# Designing a nanobody against a DprA winged helix domain protein

The target is a DprA winged helix domain-containing protein from Arsenicicoccus, and the sequence used here may be just one domain of it.

Target sequence: MTASQPASWLGRDLPVLRAVEQLDLTEESTHDLTRVVERCGLPPADVSEALEVLQTLSALRLEQVGGQAPRVGRVTAIGSAMLAIQAESDLAS

The binder is a 115-residue nanobody that starts as: QLQLVESGGGLVQAGGSMRLSCAASRNIDVHIPGWHRQAPGKQRELVAKIIIFLTGYADSVKGRFTISRDNTKNTVYLQMNSLKVEDTAVYYCAAENLELGLVYWGQGTQVTVSS

Computed backbone of the complex, before any changes:
């Protein structure tokens, strides 16, 4: 039995993962949630749900900083590989 | 100590189909499974890989080959359809841990496509 693509992948989770990858290019460490929301243009609740899915997929991690809203970790090697495969699929279509 | 064992190779006529299996000795959820092949006199090349639900294929096999996995059996499959003589090669199962930079390889299984 294989994992299936979440129904939320194309419209919610993938855009959020791409936004974090873009922020990784300009920021040296973890990211504020508000920066991710601004970058991808989705409702904050959708971004939060997407981040939970992405952490479950090991594409990124959420980091708790003492009583504050979680910070968004950088895209992992797994997340980068997922983005690369998705980009190849997009080009082939 | 991850070990990969390929099976399912052999001789098949052009136009035929064959399914390769790769059994892993333990859970590979955190690895990126894939199939590579090496034809005589050529470099080993990536054929297919699967990351969770995303699949990628070499252009030469796209539309003909399908990679899949069965997490309950720690097994990865390569379904090969519309086989061509050019697909003749030793096929290797691989599992890559990108964070550690380690790639685990099977011993390979021969696929021979005759005209």
């Amino acid at each position: 039995m294989t994992a299936s693509q979440p129904a939320s992948w194309l419209g919610r989770d993938l855009p959020v993962l791409r936004a974090v990858e873009q922020l990784d290019l300009t920021e040296e460490s973890t990211h504020d949630l508000t920066r991710v929301v601004e970058r991808c243009g989705l409702p904050p609740a959708d971004v939060s749900e997407a981040l939970e899915v992405l952490q479950t997929l090991s594409a990124l991690r959420l980091e708790q900083v003492g009583g504050q809203a979680p910070r968004v970790g950088r895209v992992t090697a797994i997340g980068s590989a997922m983005l690369a495969i998705q980009a190849e699929s997009d080009l082939a279509s | 100590q991850l070990q990969l064992v390929e099976s399912g190779g052999g001789l098949v006529q052009a136009g035929g189909s064959m399914r390769l299996s790769c059994a892993a000795s333990r859970n590979i959820d955190v690895h990126i499974p894939g199939w590579h092949r090496q034809a005589p006199g050529k470099q080993r090349e990536l054929v297919a890989k699967i990351i969770i639900f995303l699949t990628g294929y070499a252009d030469s096999v796209k539309g003909r080959f399908t990679i899949s996995r069965d997490n309950t059996k720690n097994t990865v499959y390569l379904q090969m359809n519309s086989l061509k003589v050019e697909d003749t090669a030793v096929y290797y199962c691989a599992a890559e841990n990108l964070e550690l930079g380690l790639v685990y390889w099977g011993q390979g299984t021969q696929v021979t496509v005759s005209s």

Numbering runs sequentially along each chain, with no antibody scheme. The site on the target includes a helix bearing A77, I78, A81, M82 and I85, followed by the polar Q86, E88 and S89. Nearby lie target L57 and an N-terminal loop running from M1 to W9.

At the start, the binder's CDR2 loop meets this site through K49, I51, I52, F53 and L54. In CDR3, L98 rests on target A77, while framework residues D70 and N71 hydrogen bond to the backbone of target M1.

Each step makes one or more swaps in the incumbent, the best design so far. All structures and binding outcomes here are computed predictions, and none is measured in an experiment.

Step 1. With F53->W in CDR2, the binder is predicted to hold the target about as tightly as the starting design does. Phenylalanine lies against target S4, Q5, P6, W9, L57 and M82. Tryptophan keeps these neighbors and adds a hydrogen bond to Q5, while binder L54 reaches target Q86. There seems to be room for a larger ring but no reward for it, and F53 stays.

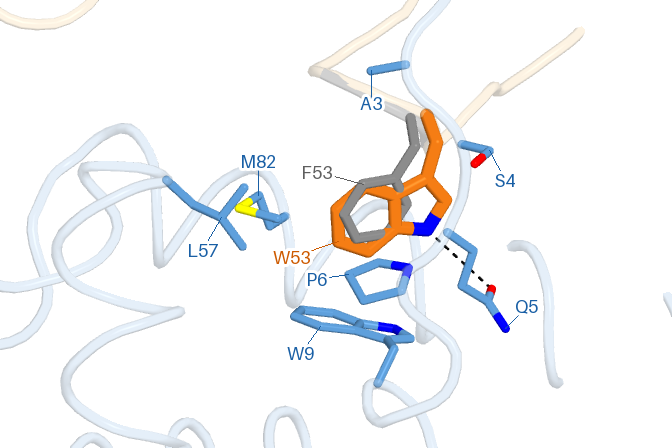
F53->W, with the old side chain in gray, the new one in orange, and target residues including Q5, P6, W9 and M82 in blue. Here and below, any dashes link polar atoms that lie close in one sampled model; the text counts only contacts that most of the models share.

Step 2. The P33->V/L102->K variant is predicted to bind far better. Neither position 33 in CDR1 nor 102 in CDR3 touches the target consistently, before or after. Elsewhere, binder V30 gains contact with target I78, and binder I52 loses target L57. These small shifts do not explain so large a gain. An effect on loop shape is possible, though neither swap can be credited alone. Both carry forward in the new incumbent.

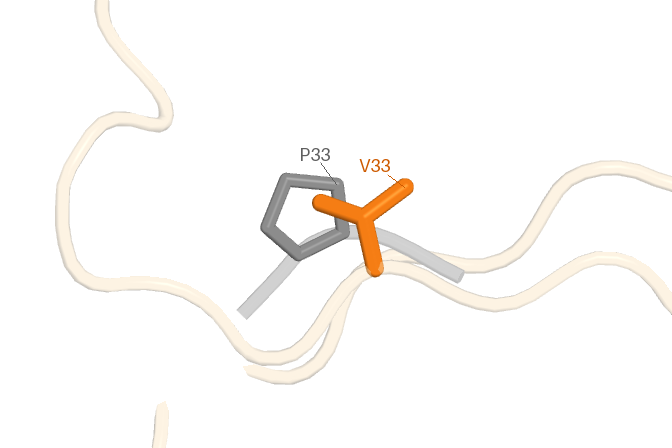
P33->V, with no target residue near enough to be drawn.

Step 3. For I51->V in CDR2, the predicted call is no real difference. Isoleucine sits against I78, A81, M82 and I85 on the target helix. Valine, one carbon smaller, gives up I78 and keeps the rest, which suggests that this position need not reach I78. The incumbent keeps I51.

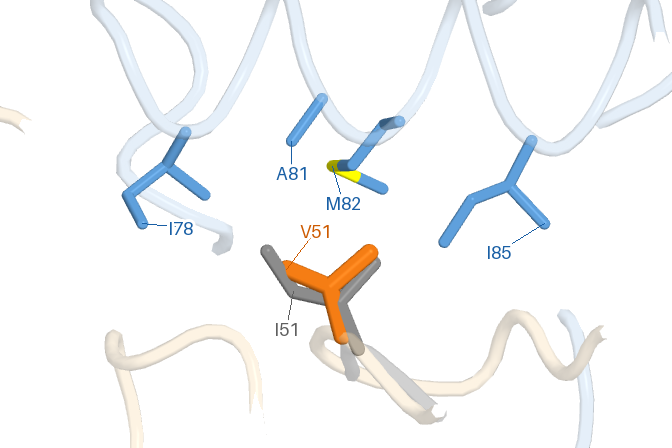
I51->V beside target I78, A81, M82 and I85.

Step 4. L54->F in CDR2 makes the modelled binder far less sticky toward the target. Leucine nestles against target M82 and I85, whereas the phenylalanine variant cannot be placed on the target with confidence. Both side chains are hydrophobic, so the ring's bulk or flat shape may be the problem. The swap is dropped.

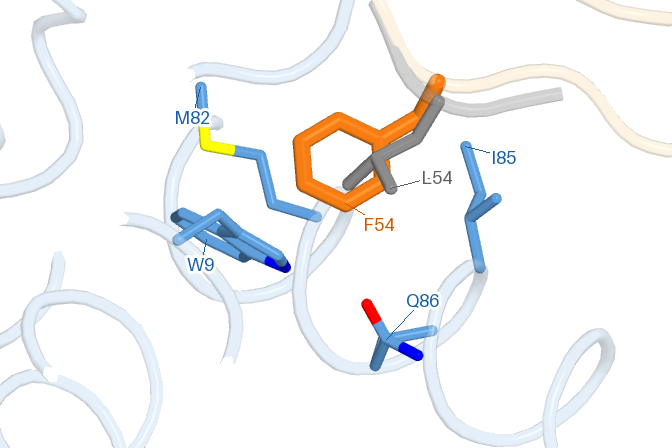
L54->F with target W9, M82, I85 and Q86.

Step 5. In the L54->H mutant, predicted binding is greatly diminished. Leucine's contacts with target M82 and I85 again give way to an uncertain binding arrangement. Histidine is both a rigid ring and more polar, and either trait could suit these greasy neighbors poorly. L54 remains.

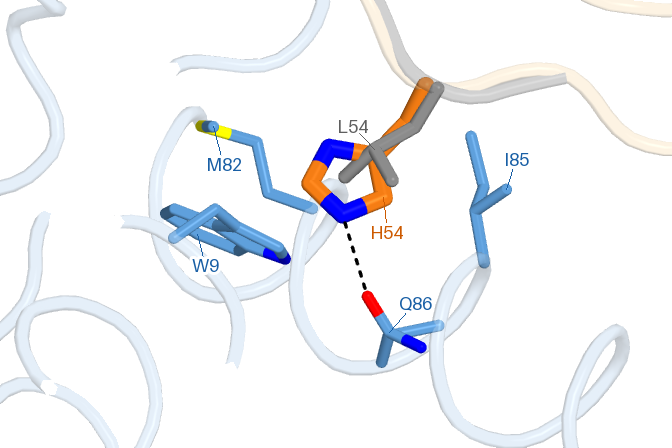
L54->H with target W9, M82, I85 and Q86.

Step 6. With I52->L/F53->L, the binder is expected to hold the target far more loosely. In the incumbent, I52 touches target I78 and M82, while F53 spans from the target's N-terminal loop to L57 and M82. The variant has no reliable placement. Losing the broad aromatic surface is a plausible cause, but this step cannot separate the two swaps, and neither is kept.

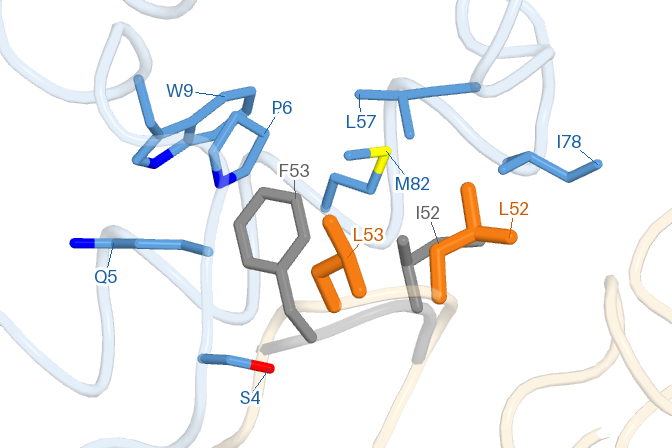
I52->L/F53->L among target residues including P6, W9, L57, I78 and M82.

Step 7. The L98->N variant, changed in CDR3, is predicted to bind far worse. Leucine covers target A77 and I78, but asparagine only grazes them. Those nonpolar side chains offer an amide no hydrogen bonding partner, so the swap probably surrenders hydrophobic packing for nothing in return. The incumbent stands.

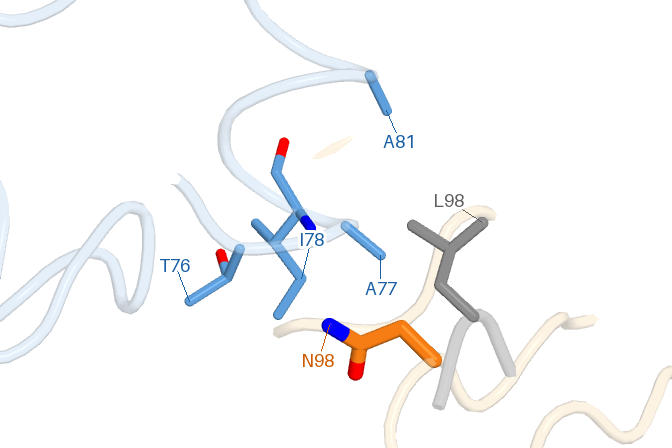
L98->N near target T76, A77, I78 and A81.

Step 8. For I52->L alone, the computed verdict is about the same binding. The side chain stays on target M82 and trades I78 for L57, while binder I51 loses target A81. Either isomer seems acceptable here, which points to F53->L, alone or in combination, as the trouble in step 6. The incumbent retains I52.

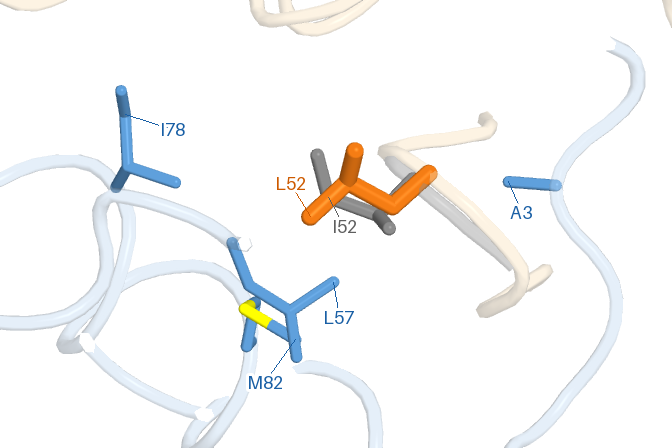
I52->L with target A3, L57, I78 and M82.

Step 9. F53->T/T55->M, both in CDR2, leaves the binder far less sticky in the prediction. Beforehand, F53 is well surrounded by the target's N-terminal loop, L57 and M82, while T55 only brushes target I85 and S89. Afterward, no dependable complex emerges. Shrinking F53 looks the likelier cause, although the methionine could contribute. Both swaps are discarded.

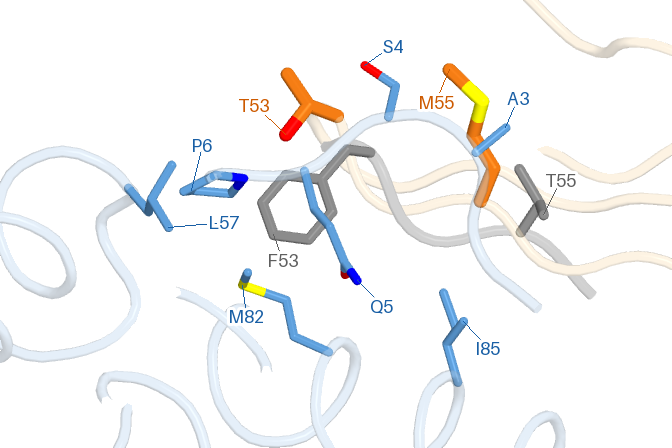
F53->T/T55->M with target residues including S4, Q5, P6, M82 and I85.

Step 10. In the I51->L/F53->L mutant, predicted binding is diminished. Binder L51 holds target A81, M82 and I85 but not I78. Binder L53 keeps only target S4 and Q5, letting go of P6, W9, L57 and M82. Meanwhile, binder L54 picks up target W9, and binder K49 leaves target I85. The thinner packing at 53 suggests that leucine cannot fill the ring's space, though the swaps are not isolated here. The pair is set aside.

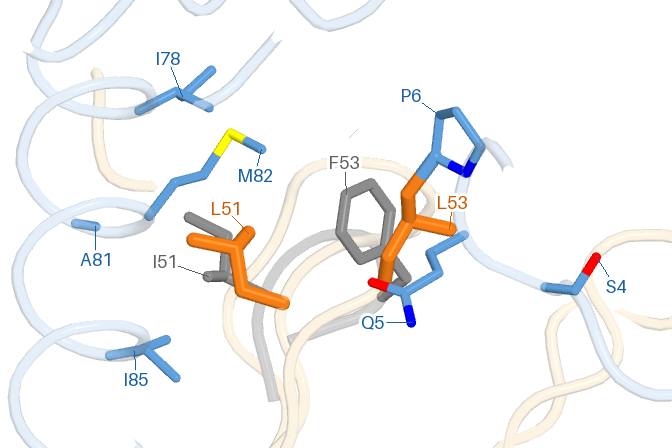
I51->L/F53->L with target residues including S4, Q5, A81, M82 and I85.

Step 11. With L98->T, the modelled binder grips the target more loosely. Threonine still meets target A77 but loses leucine's contact with I78. As with asparagine, a shorter and more polar side chain seems to cover this end of the helix less well, though the penalty is smaller this time. L98 stays.

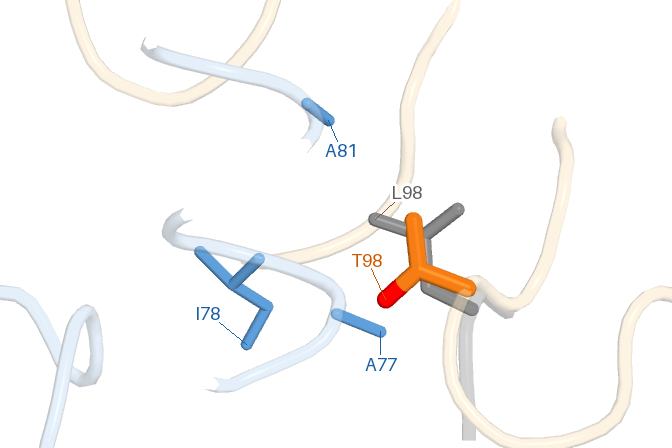
L98->T beside target A77, I78 and A81.

Step 12. The F53->W variant, now carrying V33 and K102, is predicted to bind about as well as the incumbent. Tryptophan keeps all of phenylalanine's packing partners, this time without the hydrogen bond to target Q5. Binder I52 gains target L57 and binder L54 gains target Q86, while binder I51 loses target A81. Either aromatic ring appears to serve, and F53 is retained.

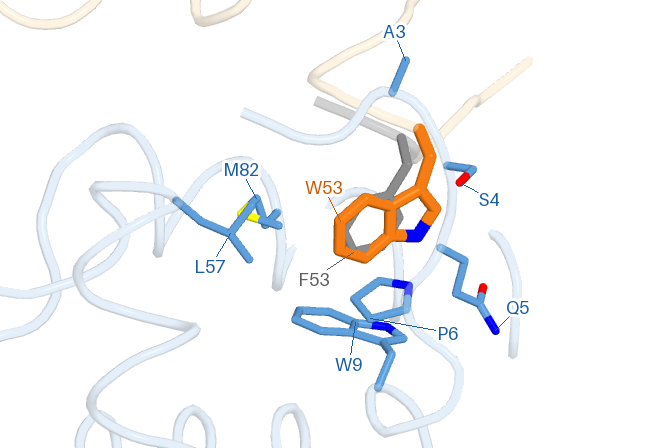
F53->W among target residues including Q5, P6, W9, L57 and M82.

Step 13. For K49->V/L98->F, the predicted call is far worse. Binder K49 lies along target I85 and forms a salt bridge with E88, whereas valine has no charge and hardly reaches I85. At 98, phenylalanine keeps target A77 and exchanges I78 for A81. Binder I52 also gains target L57, and binder I51 loses A81. The missing charge pair, the bulkier ring or both could be responsible, and neither swap survives.

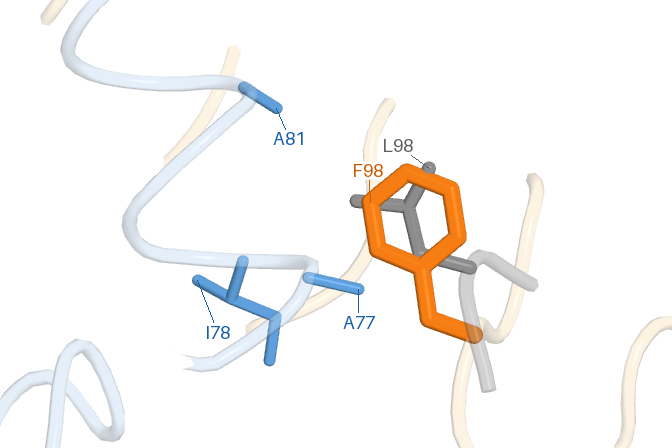
L98->F beside target A77, I78 and A81.

Step 14. L54->N renders the binder far less sticky, according to the prediction. Asparagine keeps leucine's contacts with target M82 and I85 and even adds a hydrogen bond to Q86, so the contacts alone do not explain the loss. One reading is that stripping water from an amide to set it against nonpolar side chains costs more than the new bond repays. L54 stays.

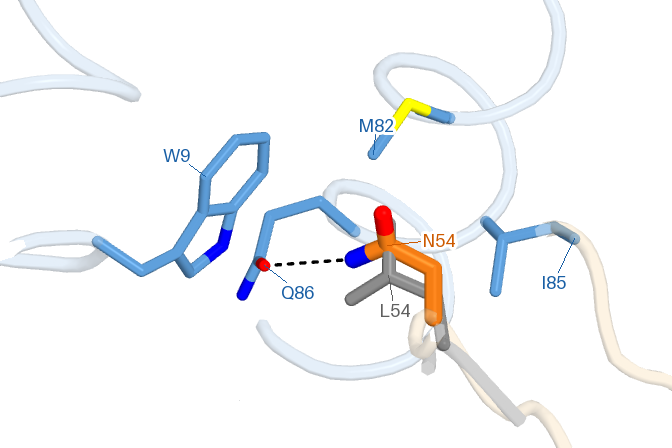
L54->N with target W9, M82, I85 and Q86.

Step 15. In the F53->T mutant, computed binding is greatly diminished. The ring's packing between the target's N-terminal loop, L57 and M82 is replaced by no trustworthy arrangement at all. This swap is therefore enough to produce a loss like that of step 9, presumably because threonine is too small and polar for the space. It is dropped.

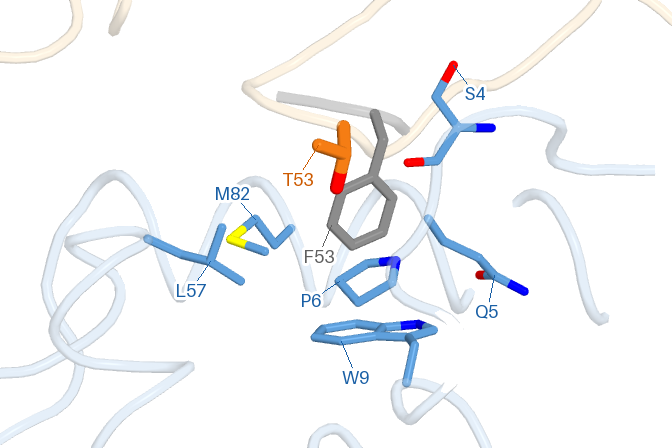
F53->T with target S4, Q5, P6, W9, L57 and M82.

Step 16. With I51->E, the binder is predicted to hold the target far more loosely. Isoleucine faces target I78, A81, M82 and I85, and the glutamate variant finds no convincing fit. Burying a negative charge on that oily surface is probably costly, and target E88 nearby may add repulsion. The incumbent is unchanged.

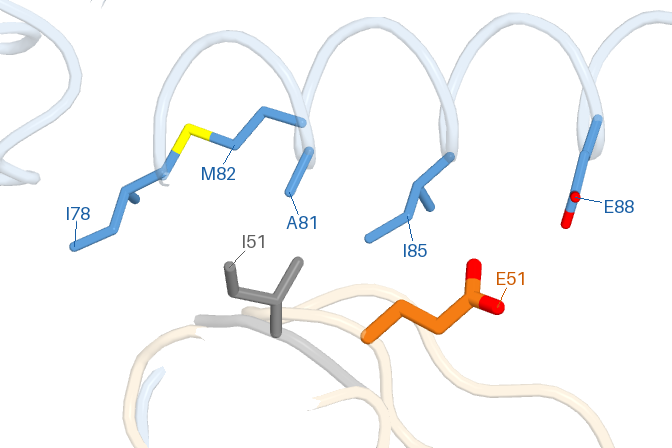
I51->E with target I78, A81, M82, I85 and E88.

Step 17. The I51->L variant is predicted to bind better. Leucine keeps target A81, M82 and I85 and releases I78, just as valine does, but now the surrounding contacts shift too. Binder I52 gains target L57, binder L98 gains target A81, and binder T55 makes a backbone hydrogen bond to target S89, while binder K49 comes off target I85. Leucine's shape may let the loops settle more closely on the helix. The result also implicates F53->L in the loss at step 10. L51 carries forward in the new incumbent.

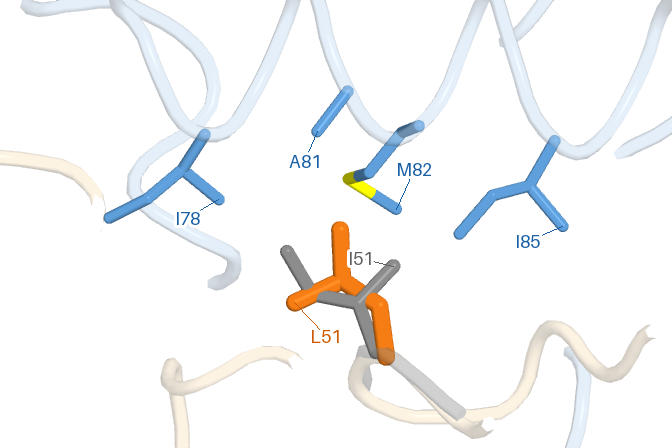
I51->L beside target I78, A81, M82 and I85.

Step 18. For L98->Q/E99->H in CDR3, the computed verdict is weaker binding. Glutamine preserves leucine's contacts with target A77, I78 and A81, but brings a polar amide to them. Binder E99 only skims target R61 and I78, and histidine makes no lasting contact. Added polarity at 98 or a lost weak attraction to R61 could each matter, and this step cannot tell them apart. Neither swap is kept.

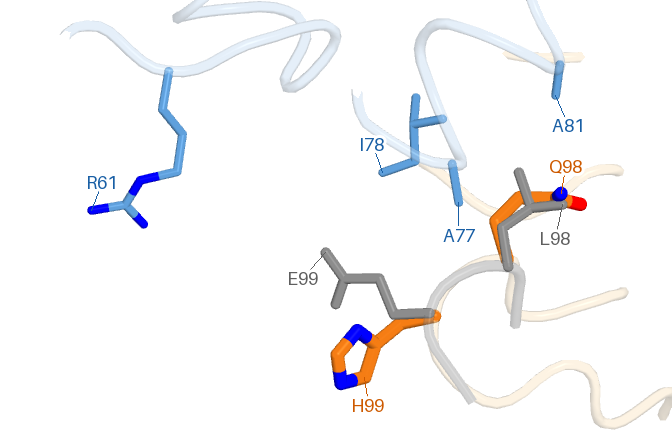
L98->Q/E99->H with target R61, A77, I78 and A81.

Step 19. G56->Y in CDR2 leaves the modelled binder about as sticky as before. Glycine has no stable contact, while tyrosine leans on target E88. Binder I32 and L54 gain target I85 and W9 respectively, and binder K62 hydrogen bonds to the backbone of target A92. However, binder T55 loses its bond to target S89, and binder L98 loses target A77. The gains and losses may cancel, and G56 stays.

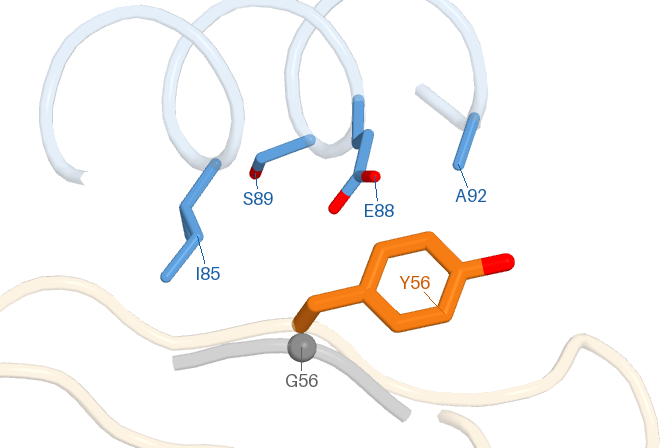
G56->Y with target I85, E88, S89 and A92.

The best design overall is the incumbent from step 17, carrying P33->V/I51->L/L102->K. It is predicted to bind far better than the start, and its interface is modelled with confidence.

Final sequence: QLQLVESGGGLVQAGGSMRLSCAASRNIDVHIVGWHRQAPGKQRELVAKILIFLTGYADSVKGRFTISRDNTKNTVYLQMNSLKVEDTAVYYCAAENLELGKVYWGQGTQVTVSS

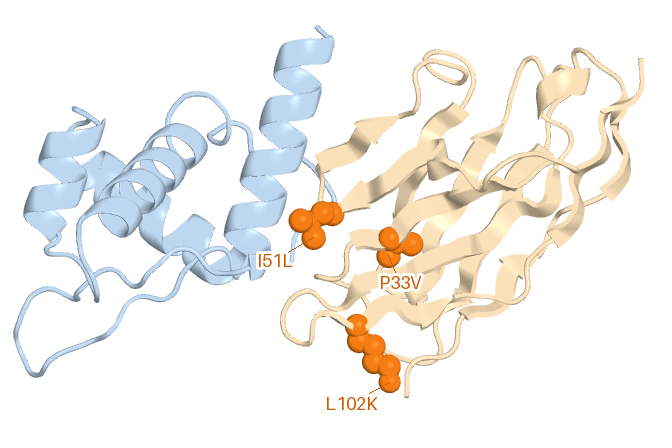
The whole final complex, with the target in pale blue, the binder in pale orange, and the side chains changed by P33->V/I51->L/L102->K as orange spheres.

For this target, the predictions favor a well-fitted hydrophobic CDR2. Binder position 53 wants an aromatic ring, phenylalanine or tryptophan, between the target's N-terminal loop, L57 and M82. Position 51 wants an aliphatic side chain on target A81, M82 and I85, with leucine ahead of isoleucine and valine. Position 52 accepts isoleucine or leucine. At 54, against target M82 and I85, leucine is far ahead of every alternative tried.

Around this core, the favored design places binder L98 on target A77, I78 and A81, and binder V30 on target M1 and I78. Its polar contacts lie farther along the helix, where binder K49 pairs with target E88 and binder T55 hydrogen bonds to target S89, though neither is tested alone. Binder V33 and K102 are worth keeping together, since the pair brings a large predicted gain without steady contact.

The predictions argue against a smaller, nonaromatic side chain at 53, a negative charge at 51, a ring or amide at 54, and polar replacements at 98. Extra contacts alone are no assurance of better predicted binding: this target appears to want nonpolar side chains of matching shape on its nonpolar face.